Designing a minibinder against a bacterial thioesterase

The site on this bacterial thioesterase combines exposed strands with a loop near the start of the chain, and it mixes nonpolar side chains with charged ones. A binder has to cover that surface while compensating the polar groups it takes away from water.

The target sequence is: MPRLRSDAPSCFLLSLSVRDYELDRFGVVNNAVYQNYLEHTRHAFLESRGVSLTDLHEQGFSPVVSRAEIEYRAPLKSGDAFDVTLTVEALTRIRFVFFQEIIRDVDRQIVTRARITGTVIDALGKPKLPEVFDQLRNSTLLSETS

The starting minibinder, 79 residues long, is: QHSPPIQLFFPPRMDLEPDPKRPGFWILDVKVRVFADHLTDRELRRLEEQVERIARNFAAQNGVEDRVKTIIDIKVVPQ

The predicted pose of the binder on its target:
């Protein structure tokens, strides 16, 4: 088949800035804060797609990260502005992978690359994706549906 | 930060097909719709950077990155 079509996974872009309280005593952002930028962006993406984190919590659902692969390539310092990018793909019926990069605005250098694997667990501690996540399953990579 | 930063959702649609004018070459057509009243020049450039990266990765995954013509069409659609 010579033609190939892809409905590519969802993509999202969020701009942020370093805040003063995020700096260590040496004036740089430590590694734990980078994970907070990545998580905040995932949460903003989910909210923008109608996935209410408050509603999920009230229903006993907990989004969880099962694996994080993070490459720290360059520092962020006081006053830096940056973009956090996000592409999401369904990995299995109950797992999603987020590909995220942090791009420093002043030179457009990628300062962080990340691959984050997550799912949702229910009140019984079992993996279960609420149906509101169905909109995120339009991936050409994997399908477990019957 | 809570003020309105760039927050853009843009699922690209990508079609890769043989170039009828150049045997052995491919055309990658990338269409993106962004729902917003407008984008600043800066926002548009940042969006274009990400779309180009996604397109390049798709072509590389399909083994055609060195023999593909990529056409990117981004439309900003008012809400």
């Amino acid at each position: 088949m010579p033609r190939l079509r892809s409905d590519a996974p969802s993509c999202f872009l969020l701009s942020l800035s370093v805040r003063d309280y995020e700096l260590d005593r040496f004036g740089v952002v430590n590694n734990a804060v980078y994970q907070n930028y990545l998580e905040h962006t995932r949460h903003a993406f989910l909210e923008s797609r109608g996935v209410s984190l408050t509603d999920l919590h009230e229903q006993g659902f907990s989004p969880v990260v099962s694996r994080a692969e993070i490459e720290y390539r360059a520092p962020l310092k006081s006053g830096d502005a940056f973009d956090v990018t996000l592409t999401v793909e369904a990995l299995t019926r109950i797992r999603f992978v987020f590909f995220q990069e942090i791009i420093r605005d002043v030179d457009r250098q990628i300062v962080t690359r990340a691959r984050i694997t997550g799912t949702v667990i229910d009140a019984l501690g079992k993996p279960k994706l609420p149906e509101v996540f169905d909109q995120l399953r339009n991936s050409t990579l994997l399908s477990e549906t019957s | 930060q809570h003020s309105p930063p760039i927050q853009l959702f843009f699922p690209p649609r990508m079609d890769l097909e043989p170039d009828p004018k150049r045997p052995g070459f491919w055309i990658l057509d990338v269409k993106v719709r962004v729902f917003a009243d407008h984008l600043t020049d800066r926002e548009l450039r940042r969006l274009e950077e990400q779309v180009e990266r996604i397109a390049r990765n798709f072509a590389a995954q399909n083994g055609v990155e060195d023999r593909v013509k990529t056409i990117i069409d981004i439309k900003v659609v008012p809400q």

Every structure and outcome here is a computed prediction, and binding has not been measured. Replacements always refer to the binder, and each mutant is built from, and compared with, the best design so far.

1. What does p.Phe9Gln do in the binder's first strand, where the ring rests against target Ser10, Phe45 and Arg49? The mutant is expected to be a weaker binder, so the starting design stays. The model cannot place it reliably on the target, which leaves no contacts to explain the result.

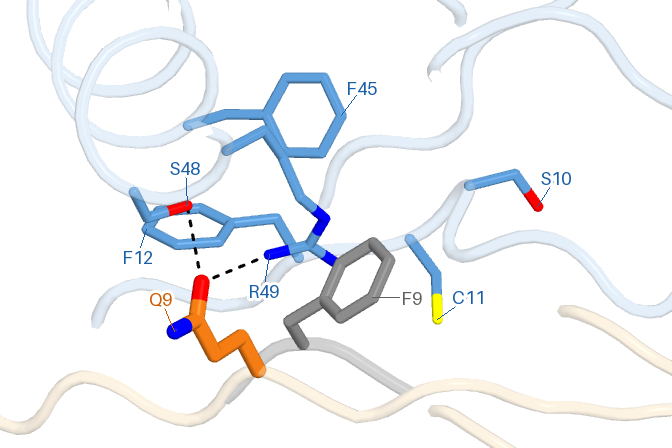
The p.Phe9Gln replacement near target Ser10, Phe45 and Arg49, with the old side chain in gray, the new one in orange and target residues in blue. These views use one predicted model apiece and draw its polar contacts as dashes; the description keeps to bonds found in a majority of the models.

2. How does p.Phe9Ala + p.Arg46Lys + p.Gln50Phe fare? Binder Phe9 touches target Ser10, Phe45 and Arg49; in the binder's helix, Arg46 forms salt bridges with target Asp83 and Asp105, and Gln50 touches target Thr85. A stronger binder is expected, and all three replacements are kept. Ala9 has no stable contact, Lys46 preserves the salt bridges, and Phe50 spreads across target Cys11, Phe12, Leu13, Thr85 and Thr87. Covering this uncharged patch plausibly helps, though no single replacement can be credited.

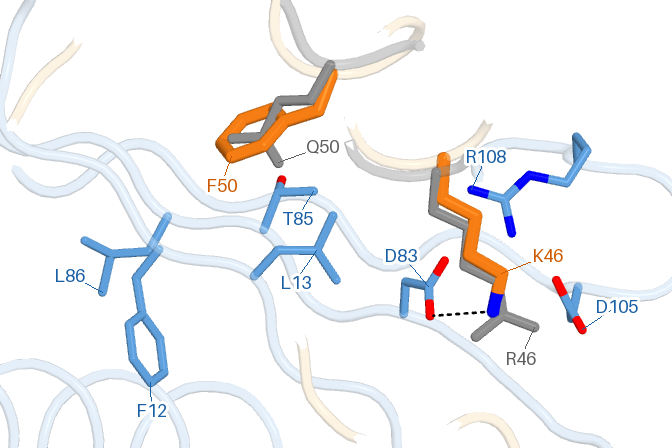
The p.Arg46Lys + p.Gln50Phe replacements with target Leu13, Asp83, Thr85 and Asp105.

3. What follows from p.Pro11Ile, at a binder loop residue that only grazes target Ala8, Pro9 and Ser10? This mutant is expected to be a much stronger binder and is carried forward. Ile11 settles against target Ser10. That modest contact hardly explains so large a gain; removing proline's backbone constraint may also help.

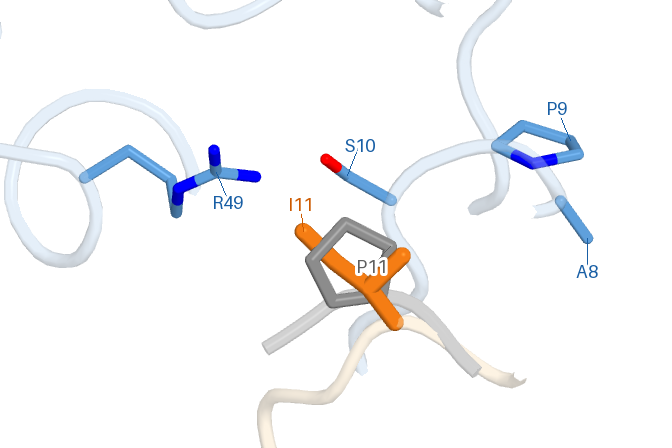
The p.Pro11Ile replacement beside target Ala8, Pro9 and Ser10.

4. Binder Asn57, in the helix, has no lasting contact with the target, so what does p.Asn57Arg change? The result is expected to be a stronger binder and becomes the best design so far. Arg57 hydrogen-bonds to target Thr87 and lies against target Phe99. Its longer reach probably accounts for the gain, which comes despite the loss of backbone hydrogen bonds to target Ser6 and Ala8.

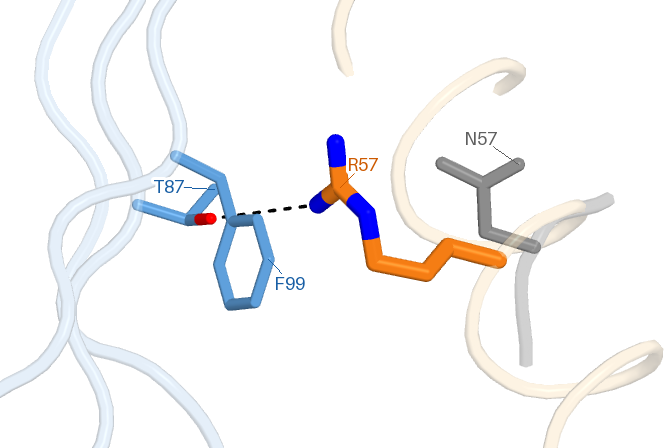
The p.Asn57Arg replacement with target Thr87 and Phe99.

5. What is the effect of p.Leu8Ile + p.Phe10Val + p.Met14Arg? Binder Leu8 and Phe10 meet target Leu13 and Cys11, respectively, through both backbone pairing and packing, while Met14 brushes target Pro9. The mutant is expected to be a much weaker binder and is dropped. The pairing survives and Arg14 hydrogen-bonds to target Ser6, but Ile8 loses the packing with target Leu13, as does Ile11 with target Ser10. Poorer packing may be responsible, although the replacements cannot be separated.

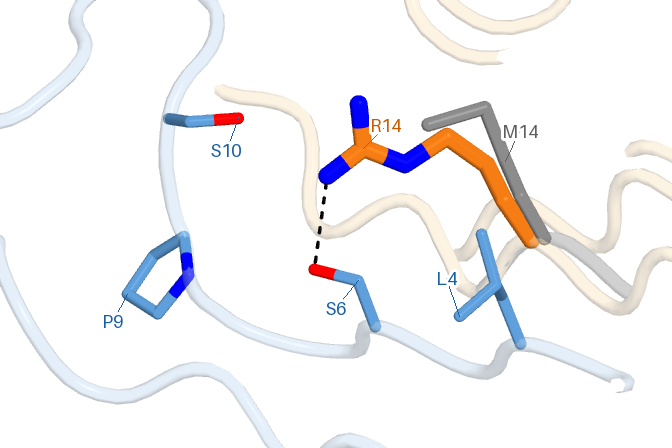
The p.Met14Arg replacement near target Leu4, Ser6 and Pro9.

6. What about p.His2Gln + p.Leu8Arg, given that binder His2 has no regular partner and Leu8 lies against target Leu13? A weaker binder is expected, and neither replacement is kept. Gln2 remains unengaged, while Arg8 keeps only the backbone hydrogen bond to target Leu13. A charged side chain may suit this nonpolar neighbor poorly, though it is not tested alone.

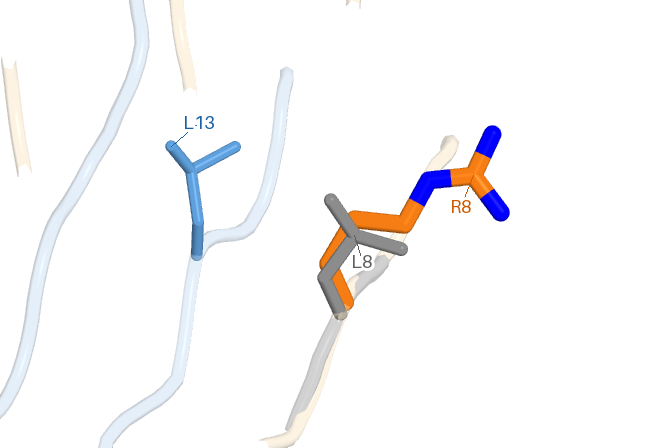
The p.Leu8Arg replacement beside target Leu13.

7. How does p.Leu8Phe + p.Glu49Thr compare? Binder Leu8 touches target Leu13, and Glu49 in the binder's helix forms a salt bridge with target Arg108. Expected to be a much weaker binder, this mutant is set aside. Phe8 maintains the contacts with target Leu13, whereas Thr49 makes no steady contact. The missing salt bridge is a likely contributor, but the bulkier ring could also carry a cost.

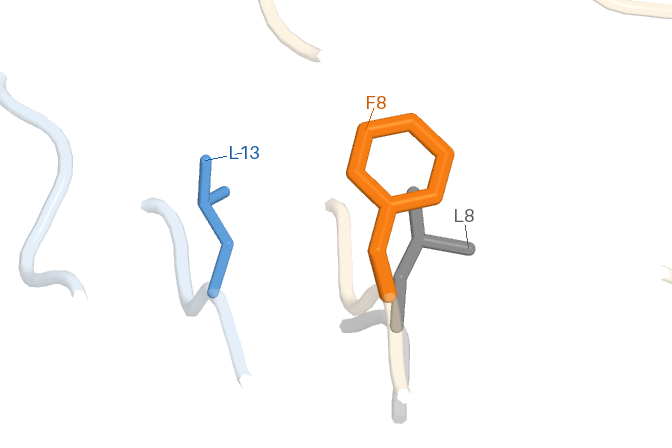
The p.Leu8Phe replacement beside target Leu13.

8. What happens with p.Ile11Phe + p.Glu49Arg, where binder Ile11 touches target Ser10 and Glu49 pairs with target Arg108? The mutant is expected to be a much weaker binder and is discarded. Phe11 reaches target Ser10 and Arg49, but the binder's new Arg49 finds no partner. Exchanging an attractive charge for one that repels target Arg108 probably hurts; the share due to Phe11 is unknown.

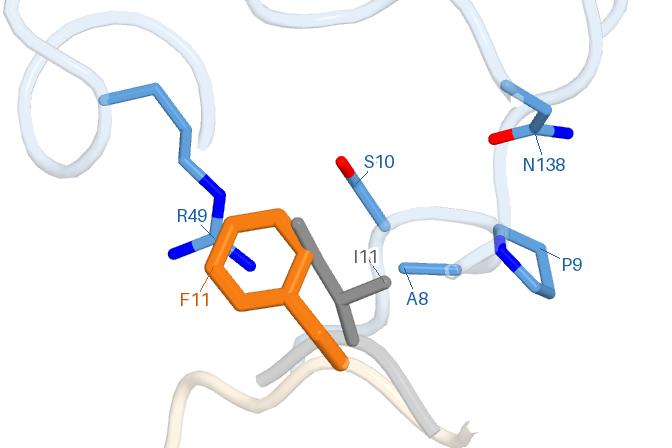
The p.Ile11Phe replacement near target Pro9, Ser10 and Arg49.

9. Does p.Ile11Leu, which swaps the side chain against target Ser10 for its isomer, make a difference? It does: a much weaker binder is expected, so Ile11 stays. Leu11 shifts onto target Pro9, and binder Leu8 loses its packing with target Leu13, although backbone bonds to target Ser6 and Ala8 return. This suggests that shape matters more here than hydrophobicity alone.

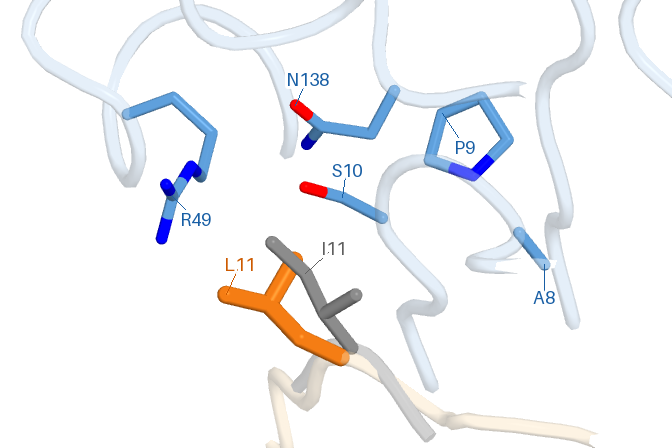
The p.Ile11Leu replacement near target Ala8, Pro9 and Ser10.

10. What does p.Glu49Leu do to a design whose glutamate both touches target Arg108 and pairs with its charge? The mutant is expected to be a weaker binder and is not retained. Leu49 has no persistent target contact. Because this replacement comes alone, it is the clearest sign that the salt bridge contributes, in agreement with mutants 7 and 8.

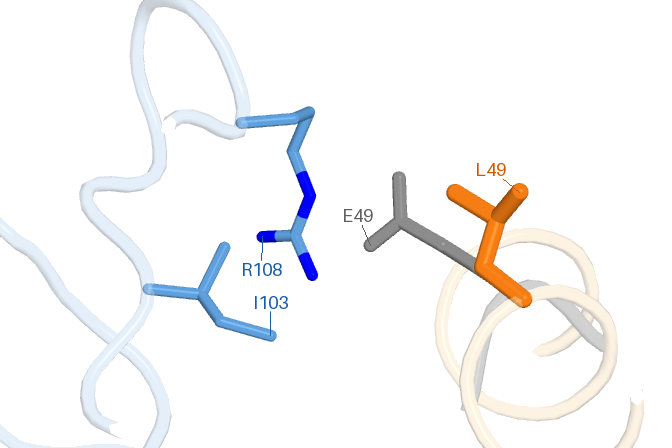
The p.Glu49Leu replacement with target Ile103 and Arg108.

11. Leu16, in the binder's second strand, currently has no steady target contact, so what comes of p.Leu16Tyr? Binding is expected to be about the same, and the best design so far stands. Tyr16 leans on target Leu4, and the binder's helix gains contacts with target Arg5 and Asp7. These additions may be worth little because the target's terminal loop is likely to be mobile.

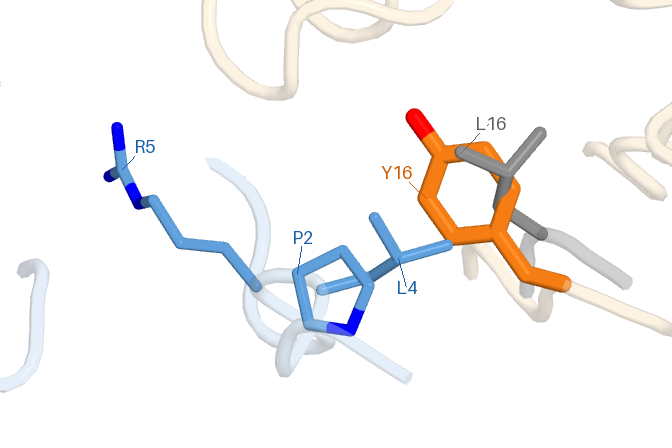
The p.Leu16Tyr replacement near target Pro2, Leu4 and Arg5.

12. How does p.Ile11Ser + p.Phe50Leu turn out? Binder Ile11 touches target Ser10, while Phe50 covers target Cys11, Phe12, Leu13, Thr85 and Thr87. The pair is expected to give a much weaker binder and is dropped. Ser11 hydrogen-bonds to target Arg49, and Leu50 reaches only target Leu13 and Thr85. Reduced coverage of the patch is a plausible cause, but binder position 11 is itself sensitive, so either replacement could dominate.

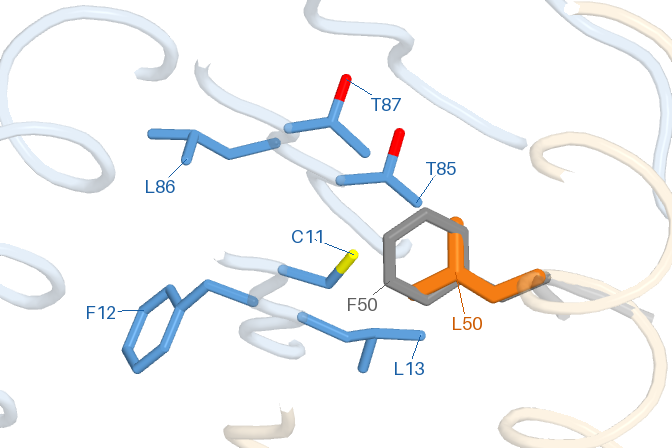
The p.Phe50Leu replacement with target Cys11, Phe12, Leu13, Thr85 and Thr87.

13. What does p.Phe58Tyr bring to a helix position that has no stable target contact at this stage? The mutant is expected to be a comparable binder, and Phe58 stays. Tyr58 hydrogen-bonds to the backbone of target Arg5, perhaps gaining no more than it gives up in bonds to water.

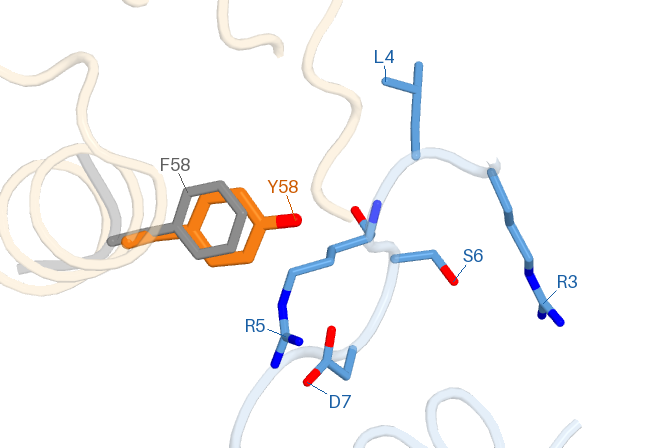
The p.Phe58Tyr replacement near target Arg5, Ser6 and Asp7.

14. What results from p.Ala9Glu + p.Arg42Tyr? Binder Ala9 now touches target Phe12, and Arg42 in the helix forms a salt bridge with target Asp105 and a hydrogen bond to its backbone. A much weaker binder is expected, so both replacements are left behind. Glu9 hydrogen-bonds to target Ser48 and pairs with target Arg49; Tyr42 hydrogen-bonds to target Asp105 but cannot balance its charge. Losing that salt bridge, or partly burying the glutamate, may outweigh the new contacts.

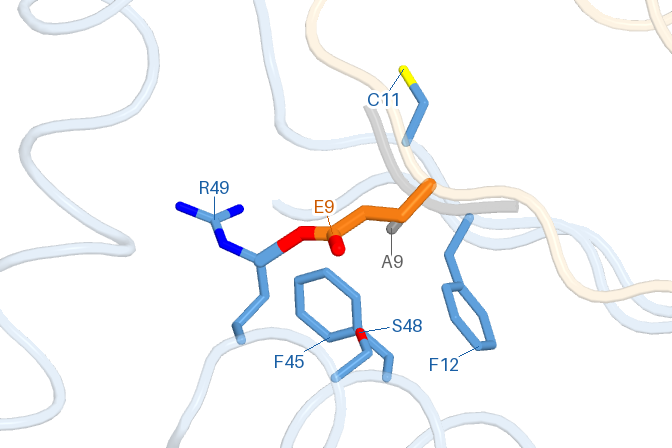
The p.Ala9Glu replacement with target Phe12, Ser48 and Arg49.

15. And p.Ile11Asn + p.Asp15Leu, where binder Ile11 touches target Ser10 and Asp15 has no consistent partner? This mutant is expected to be a stronger binder, and both replacements are carried forward. Asn11 hydrogen-bonds to target Ser10 and Arg49 and to the backbone of target Ala8 and Pro9, while Leu15 only skims the target. Binder Met14 and Leu16 now pair with the backbone of target Asp7 and Arg5, respectively. An amide both donates and accepts hydrogen bonds and may organize this loop, though Leu15 could also help by favoring a strand conformation.

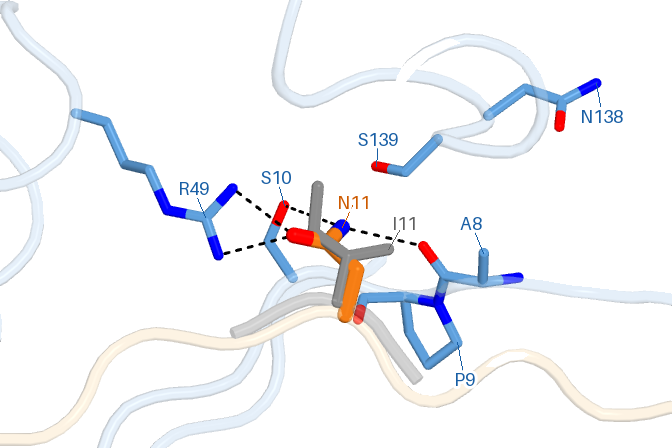
The p.Ile11Asn replacement among target Ala8, Pro9, Ser10 and Arg49.

16. What is the effect of p.Lys46Leu, when the lysine bridges to target Asp83 and Asp105 but also sits near the like charge of target Arg108? Essentially unchanged binding is expected, and Lys46 remains. Leu46 rests against target Leu13 and Asp83. New packing and relief from repulsion may offset the lost salt bridges.

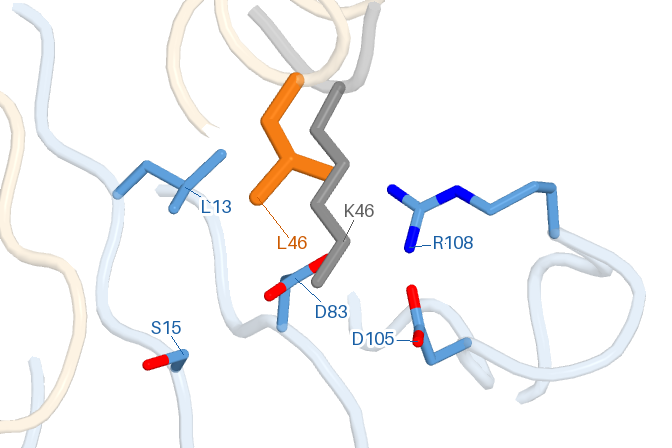
The p.Lys46Leu replacement with target Leu13, Asp83, Asp105 and Arg108.

17. How does p.Ala9Val + p.Leu15Ala + p.Lys46Asn fare? Binder Ala9 touches target Phe12, Leu15 brushes target Leu4, Arg5 and Ser6, and Lys46 pairs with target Asp83 and Asp105. The mutant is expected to be a weaker binder and is not kept. Val9 adds contact with target Arg49, Ala15 stays marginal, and Asn46 trades the salt bridges for hydrogen bonds to target Asp105 and Arg108. Backbone pairing along the binder's second strand also shifts. That shift or the lost charge pairs may contribute, but no replacement is isolated.

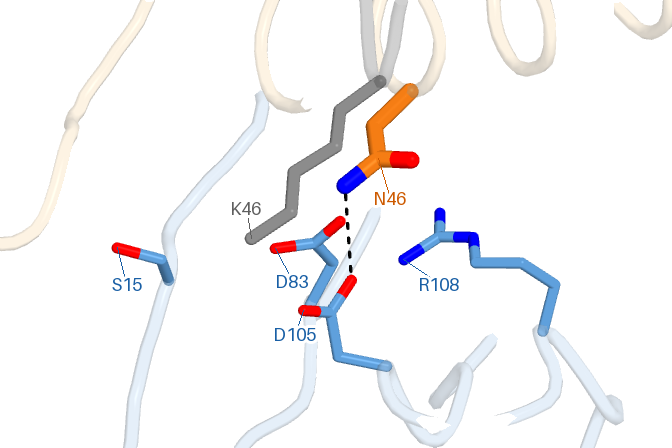
The p.Lys46Asn replacement with target Asp83, Asp105 and Arg108.

The best design overall is mutant 15, which is expected to be a much stronger binder than the starting design and has a confidently predicted interface. Relative to the start, it carries p.Phe9Ala + p.Pro11Asn + p.Asp15Leu + p.Arg46Lys + p.Gln50Phe + p.Asn57Arg.

Its sequence is: QHSPPIQLAFNPRMLLEPDPKRPGFWILDVKVRVFADHLTDRELRKLEEFVERIARRFAAQNGVEDRVKTIIDIKVVPQ

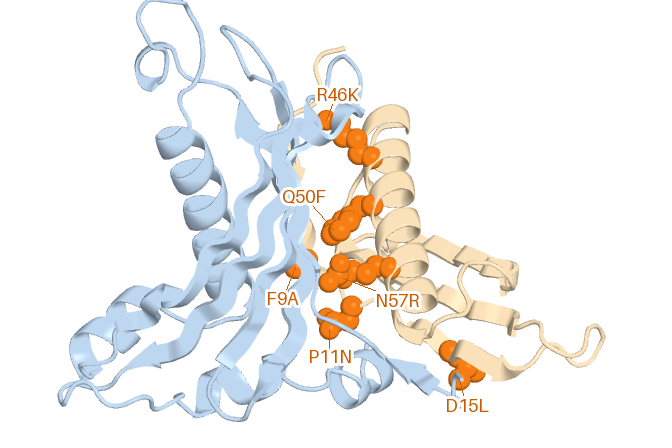
The whole final complex, with the target in pale blue, the binder in pale orange and side chains that differ from the start as orange spheres.

The predictions favor a binder whose strands pair with the target's backbone while its helix covers the neighboring surface. Binder Ile6, Leu8 and Phe10 pair with target Ser15, Leu13 and Cys11, and binder Met14 and Leu16 continue along target Asp7 and Arg5. Between those strands, binder position 11 needs a particular fit: isoleucine is far preferred to proline or leucine, and a hydrogen-bonding asparagine, together with Leu15, does better still.

On the binder's helix, the predictions favor an acidic residue at 49 facing target Arg108, a long arginine at 57 reaching target Phe99 and, on evidence from combined replacements only, an aromatic ring at 50 over target Cys11, Leu13 and Thr85. Binder position 46 accepts lysine or leucine, and tyrosine at 16 or 58 adds contacts without a predicted gain. The predictions argue against removing the charge of binder Glu49 and, less firmly, against replacing binder Leu8 or Arg42 or placing glutamine or glutamate at binder position 9.